# A nanobody against an archaeal Gins51 domain: mutation by mutation

A strand methionine, ringed by side chains of the starting nanobody, marks this site on the Gins51 C-terminal domain-containing protein from unclassified Candidatus Bathyarchaeota. Every structure and outcome here came from computation, and none from a binding experiment.

Target sequence: MYDELYKAWVKEKERVDLQPLPRDFYSKLAAYMKRIEEESRMLDKRTVKGRAMLKEEENAKRLIEDLARTRLEKIIHAVMEEEVISTTILSDEEASLYENLTSEIESYRSLVKKVLRGQKPEGGRRTSRKGMIVVRILKDVPAIIGADMKTYGPFKPEDVAALPQENARLLIKQGVATEIETV

Starting nanobody (VHH): DVQLVESGGGLVNPGGSLRLSCAASGRTFSEDVFGWFRQAPGKEREFVVAISPDGRTNDAVSLEGRFTISRDNAKNTVYLQINSLRPEDTAVYYCASGRMIIIGDDDDVGGEMYWGQGTLVTVSS

A model of the two together, with the target as the first chain:
Amino acid sequence: MYDELYKAWVKEKERVDLQPLPRDFYSKLAAYMKRIEEESRMLDKRTVKGRAMLKEEENAKRLIEDLARTRLEKIIHAVMEEEVISTTILSDEEASLYENLTSEIESYRSLVKKVLRGQKPEGGRRTSRKGMIVVRILKDVPAIIGADMKTYGPFKPEDVAALPQENARLLIKQGVATEIETV
Amino acid sequence: DVQLVESGGGLVNPGGSLRLSCAASGRTFSEDVFGWFRQAPGKEREFVVAISPDGRTNDAVSLEGRFTISRDNAKNTVYLQINSLRPEDTAVYYCASGRMIIIGDDDDVGGEMYWGQGTLVTVSS
């Protein structure tokens, strides 16, 4: 795994274009980092083998951080320039990031177009929170009017619902719902 | 604390119009959602309409658009315009406010909804 990480890092640093990564690359790196940390903890650091393992751990951390940073910069650049990134060159985590960045940049460009036409932008209050939170309902909840002014519920225990972030957080704080983590 | 005071109720003829007012005091008006509810004799309280801080609205579909909510943030006041009044619109009308509007019993949801005393609207037959 270290050799695969090093080769990916070299290609990414030496080339301007975003380089292909396997979809599961970061998942495999996480498993690798867990293994080398456990092995390093068990070794005598006074031996040649113990010192080499500690060095590998330190180098792997630095390579991962630099590779991830370099790739992020290239992804942001492509989104800014409206260049299409093939799904075959992104990891799963990076593909999700790319979709979110693209959506947000398009929204900002729509704002600029309205301003240039002398039109008042819609929305944009600081209290606006983007996205929905998926929750599991723990108690009977009557129908509510959400932050988006839509009606939600009523709900029964064990219902799964997507709610505006503001409303979901209030219900969680009151102990009547719990967040289901989503990506 | 929030205090809500409704006014503008009274006796009206069928087909008439009425404007109710809700004066709010005691906390930041501009951040709250406001709503109107009503309770006819012998019936449960029902949702009429709500308005967000930025002026978006949600109307009860069964009321056929006859009820229009508005807000004046400079005066800390919410209004309900009722048109084409019918005898079945006879009820006590309540102003409510909160971070969200809860339709129904909110004992366990921890509702920080505040309610006015209500204003009576009577539509003669």

Numbering runs sequentially along each chain, with no antibody scheme. The methionine is target M149, initially touched by binder V33 in CDR1 and S52, R56 and N58 in CDR2. In CDR3, binder I101 and I103 made backbone hydrogen bonds with target I145 and A143, while binder M100 reached the helix carrying target N167, L170 and L171. Each trial mutated the baseline, meaning the best design so far.

## 1. S52K and I103N

Where S52K and I103N were made together, predicted affinity dropped steeply. Binder S52 had rested against target M149, and binder I103 against target A143 and I145, but the variant could not be placed with confidence. Both mutations put strongly polar groups at nonpolar contacts, so either could have been responsible. Neither was kept.

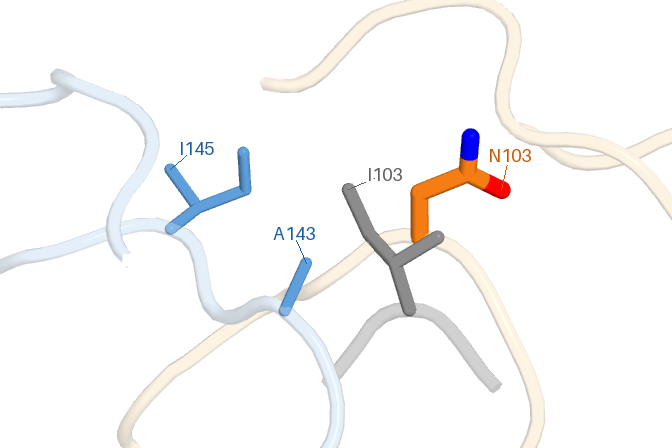
I103N near target A143 and I145, with the old side chain gray, the new one orange and the target's residues blue. Each close-up shows one of several predicted models, with close polar atoms joined by dashes; only those that persist from model to model count as bonds in the text.

## 2. D54R

Of the baseline and the D54R variant, neither was the clearly better predicted binder. D54, in CDR2, had only grazed target R125, and the arginine found no lasting partner. The pose shifted and binder R56 lost its contacts with target A147 and D148, apparently at little net cost. The baseline stood.

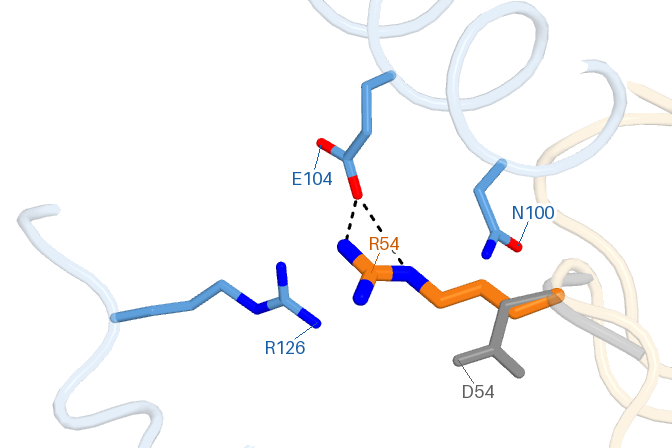
D54R with target N100, E104 and R126.

## 3. V33I

V33I, when placed in the baseline, shifted predicted binding favorably. Like valine, isoleucine lay against target M149, and its extra carbon may have fitted the methionine more closely. Binder R99 also gained a backbone hydrogen bond to target N167, while binder N58 and M100 stopped packing against target M149 and I144, respectively. V33I entered the baseline.

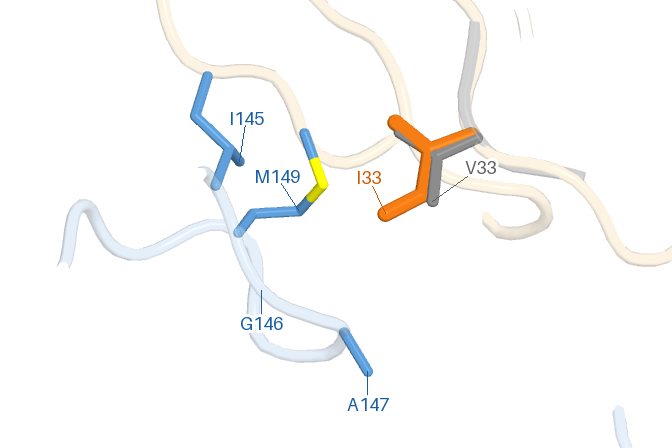
V33I beside target I145, G146, A147 and M149.

## 4. S52L

When S52L was put into the binder, predicted affinity fell sharply. The serine had touched target M149, whereas the leucine variant had no reliable pose. Leucine normally suits a methionine neighbor, so the likelier problem was a lack of room, which would also fit the lysine of trial 1. S52 stayed.

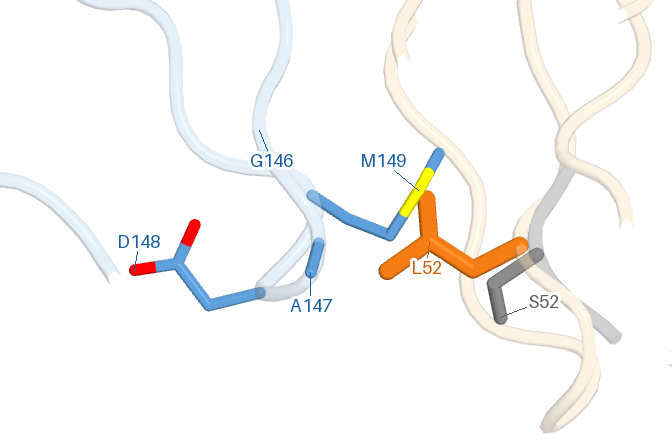
S52L beside target G146, A147, D148 and M149.

## 5. I101W and I102L

The predicted consequence of I101W with I102L was greatly weakened binding. Binder I101 had met target I145 through both backbone and side chain, and binder I102 had leaned on target P142. No dependable pose remained. A bulky tryptophan may have disrupted the backbone pairing, though the leucine's share could not be separated. Both were discarded.

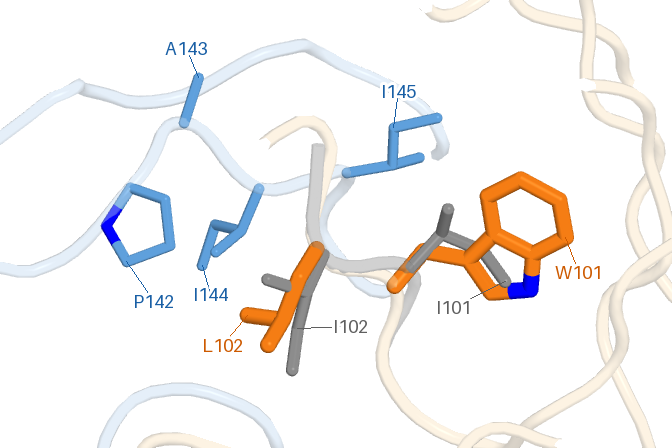
I101W and I102L along target P142, A143, I144 and I145.

## 6. D54N and R99N

Computed against the baseline, D54N with R99N was negative for binding. Binder position 54 had no stable contact before or after. Binder R99 had formed a salt bridge with target E166 and lain against target L170, and the shorter, neutral asparagine kept only the backbone hydrogen bond to target N167.

Binder R56 also lost a hydrogen bond to the backbone of target D148, although binder N58 and M100 regained the packing lost in trial 3. R99N was the more obvious suspect, but it was not tested alone. The pair was dropped.

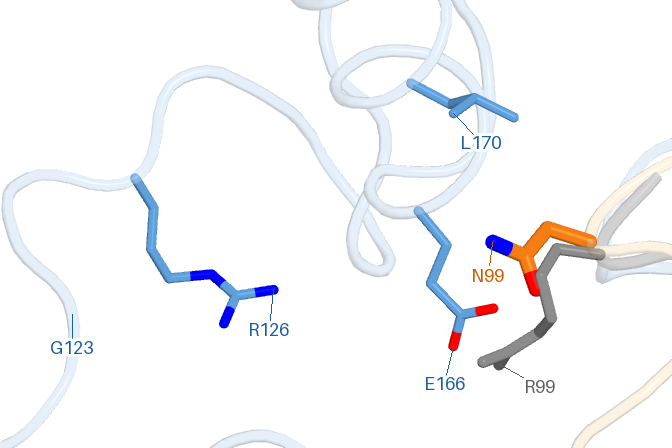
R99N with target G123, R126, E166 and L170.

## 7. V109L

Where V109L was made, predicted affinity climbed. The CDR3 valine had touched target P142, whereas leucine reached target L171 and Q174 on the helix. Neighboring binder D108 gained a salt bridge with target K139 and contact with target V176. The longer nonpolar side chain probably seated this part of the loop better. V109L joined V33I in the baseline.

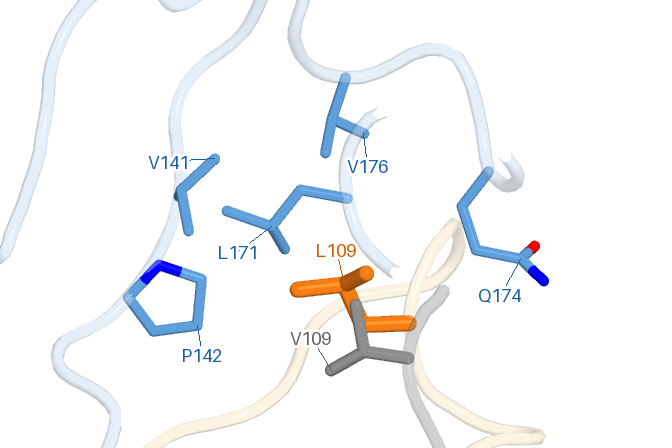
V109L among target V141, P142, L171, Q174 and V176.

## 8. R99L

Between the baseline and the R99L variant, the prediction favored neither. Leucine gave up the arginine's salt bridge and packing with target E166 but retained the backbone hydrogen bond to target N167. The salt bridge therefore looked dispensable, and its loss alone was unlikely to explain trial 6. R99 remained for the next trial.

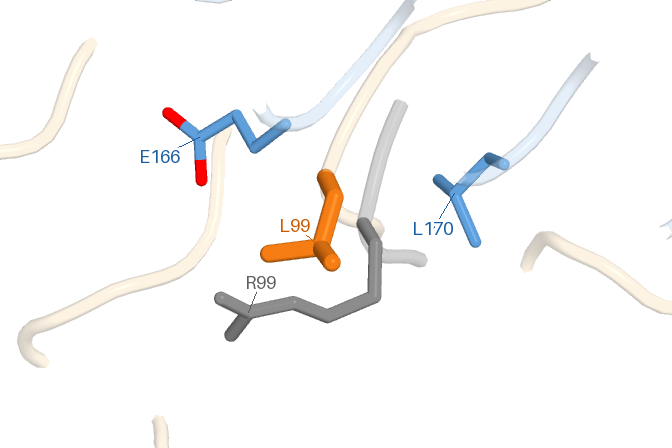
R99L near target E166 and L170.

## 9. L109E

L109E, introduced into the baseline, shifted predicted binding very unfavorably. Glutamate lost the leucine's hold on target L171 and Q174 and merely brushed target P142. Also lost were binder N58's hydrogen bond to target T151, binder I101's packing on target I145 and binder D108's salt bridge, while binder G104 gained a backbone hydrogen bond with target A143. A charge on this largely nonpolar patch seems to have unsettled the wider interface. L109 stayed.

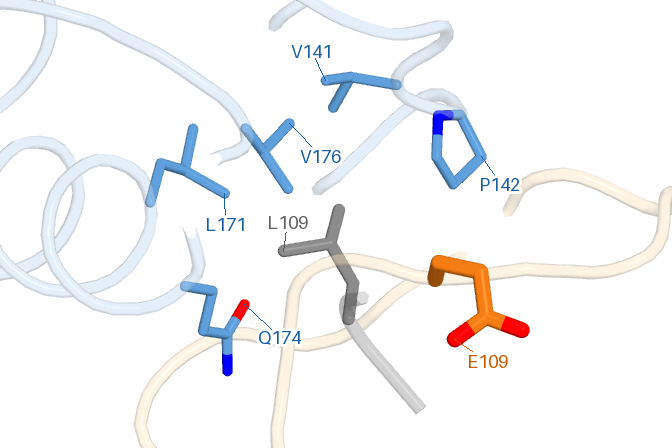
L109E among target V141, P142, L171, Q174 and V176.

## 10. R99K and I103L

When R99K and I103L were put into the binder, predicted affinity rose. Lysine kept the arginine's interactions with target E166 and N167 and added packing against target L170, though binder M100 lost touch with target N167. Leucine preserved the backbone hydrogen bond to target A143 and the packing on target A143 and I145. Either conservative change might have refined the fit, and both were carried forward.

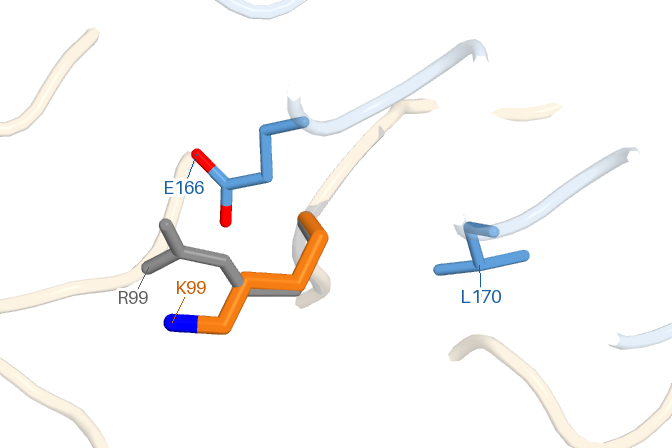
R99K near target E166 and L170.

## 11. I102W and E112G

The predicted consequence of I102W with E112G was weakened binding. Tryptophan extended binder position 102 from target P142 to target I144 and L171, while glycine removed binder E112's hydrogen bond and packing with target Q174.

Binder M100 and L109 picked up contacts, but binder R56, K99 and D106 lost contacts with target A147, L170 and P142, respectively. The cost may have come from the ring's bulk, the missing glutamate or a more flexible loop. Neither mutation was retained.

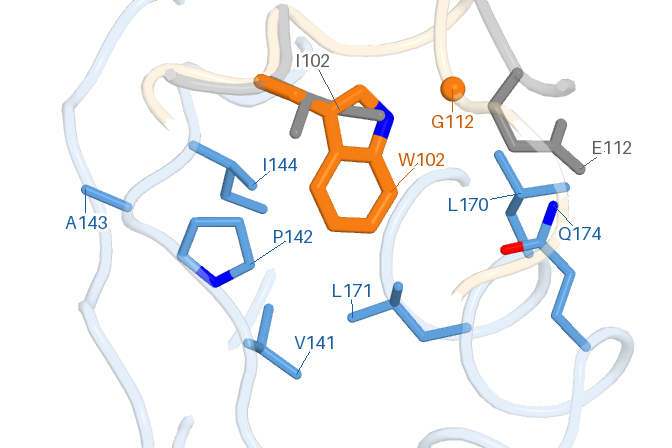
I102W and E112G with target P142, I144, L171 and Q174 among the residues drawn.

## 12. I102A and L103R

Computed against the baseline, I102A with L103R was strongly negative for binding, and no trustworthy pose emerged. Alanine cut back the side chain that had covered target P142, and arginine brought a charge to where leucine had met target A143 and I145. As in trial 1, a polar residue at binder position 103 accompanied a large loss, but again it was not isolated. The baseline was unchanged.

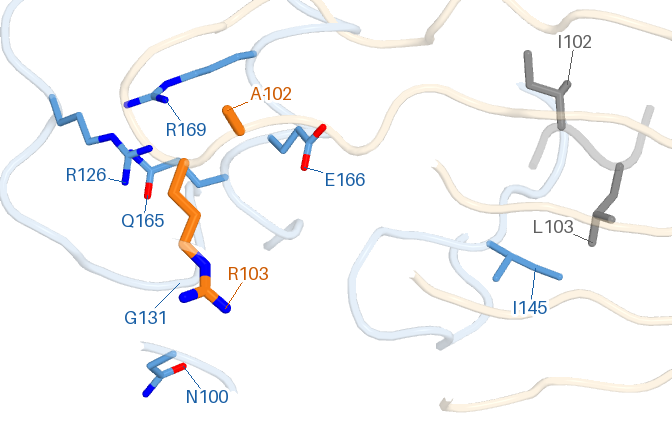
L103R and I102A, with target I145, Q165, E166 and R169 among the residues drawn.

## 13. S30A and T57I

Where S30A and T57I were made, predicted affinity was preserved. Binder position 30, in CDR1, had no persistent contact either way, and position 57, in CDR2, only skimmed target M149 as threonine or isoleucine. Binder K99 lost its salt bridge, and binder M100 regained target N167. Added hydrophobicity at these margins seemed to offer little, and the pair was set aside.

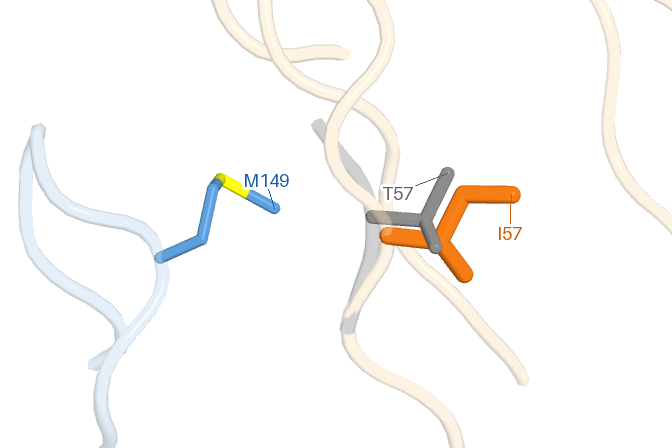
T57I near target M149.

## 14. E31R

Of the baseline and the E31R variant, neither came out ahead in predicted binding. The CDR1 glutamate had no steady partner, and arginine made only glancing contact with target E99, probably too little for the opposite charges to help. Binder K99 also came off target L170. E31 stayed.

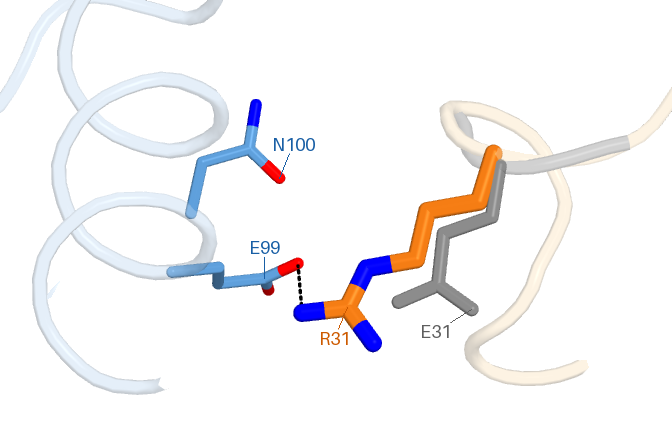
E31R near target E99 and N100.

## 15. D108Q

D108Q, when placed in the baseline, left predicted binding about where it was. The aspartate's salt bridge with target K139 and packing on target V176 gave way to faint contacts with target K139, D140, Q174 and V176. This suggested that the gain in trial 7 owed more to the leucine itself than to the accompanying salt bridge. D108 was retained.

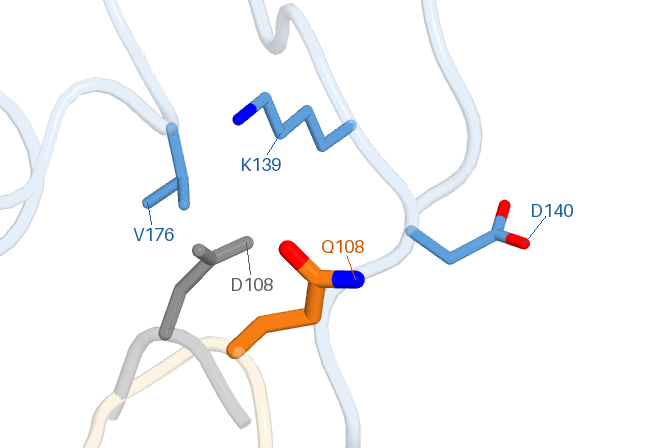
D108Q near target K139, D140 and V176.

## 16. D107E

When D107E was put into the binder, predicted affinity held. Neither acidic side chain engaged the target consistently at this CDR3 position. Binder K99's salt bridge with target E166 disappeared, again without evident cost. The mutation was not adopted.

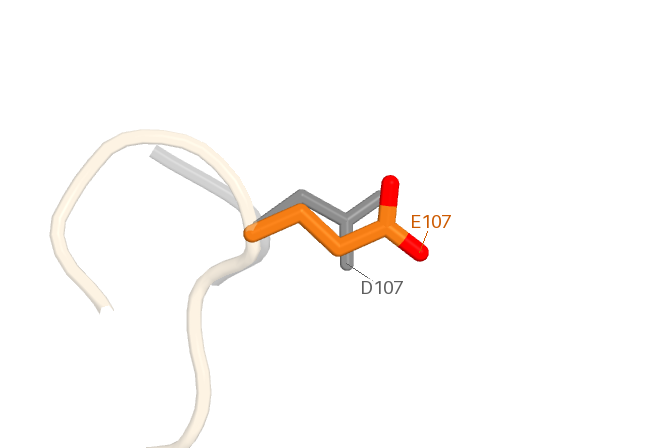
D107E, with no target residue close enough to be drawn.

## 17. R27E

The predicted consequence of R27E was preserved binding. This CDR1 position had no regular target contact with either charge, which probably explains the tolerance. Binder R56 lost its packing on target M149 and binder K99 its salt bridge, with little overall effect. The baseline stood.

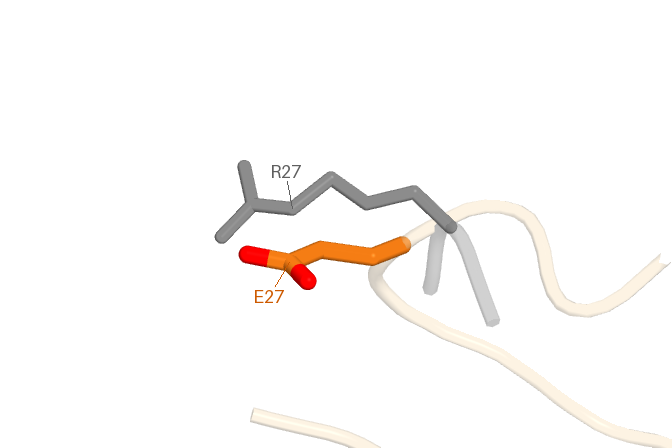
R27E, with no target residue close enough to be drawn.

## 18. S52I

Computed against the baseline, S52I was strongly negative for binding. Isoleucine still touched target M149, and binder N58 regained packing there, but binder I33 lost the methionine and binder R56 lost target A147 and D148. The branched side chain appeared to crowd out its neighbors, consistent with the shortage of room inferred for leucine and lysine. S52 was kept.

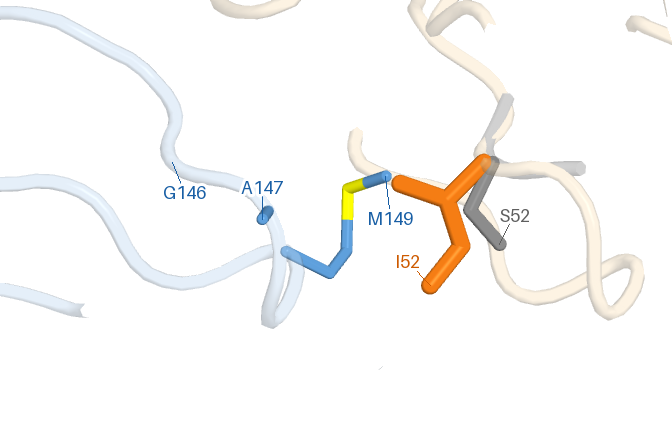
S52I beside target G146, A147 and M149.

## The final design and what this target favors

The best design was that of trial 10, carrying V33I, R99K, I103L and V109L. It was predicted to bind far better than the start, with moderate confidence in the modelled interface.

Final sequence: DVQLVESGGGLVNPGGSLRLSCAASGRTFSEDIFGWFRQAPGKEREFVVAISPDGRTNDAVSLEGRFTISRDNAKNTVYLQINSLRPEDTAVYYCASGKMIILGDDDDLGGEMYWGQGTLVTVSS

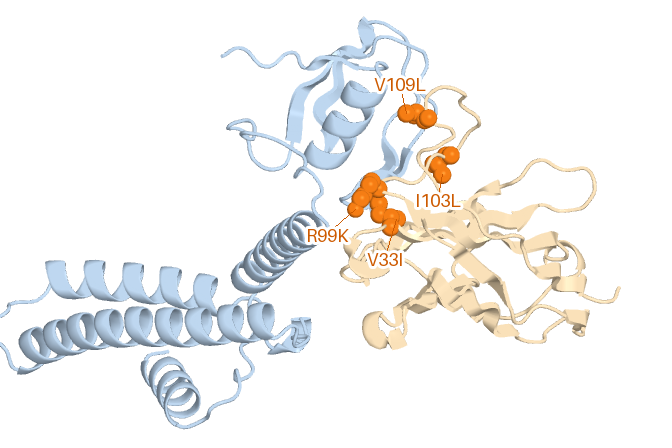
The final complex, with the target pale blue, the binder pale orange and the side chains that differ from the start as orange spheres.

The predictions favored a close fit around target M149, with isoleucine at binder position 33 and a small serine at 52. Binder R56 and N58 supplied hydrogen bonds alongside, and framework F47 lay against target I145, though none of these was mutated.

In CDR3, they favored aliphatic residues at binder positions 101 to 103, with 101 and 103 pairing through the backbone with target I145 and A143. That evidence came only from double mutations. Along the helix, the untested binder M100 covered target L170 and L171, and leucine at binder position 109 outperformed both valine and glutamate. Binder position 99 accepted arginine or leucine, and lysine in combination with L103.

The salt bridges to target E166 and K139 looked optional, and peripheral changes brought no predicted gain. The clearest things to avoid were bulk at binder position 52 and a negative charge at 109. Less certainly, the predictions also disfavored tryptophan at 101 or 102, alanine at 102, polar residues at 103, asparagine at 99 and glycine at 112.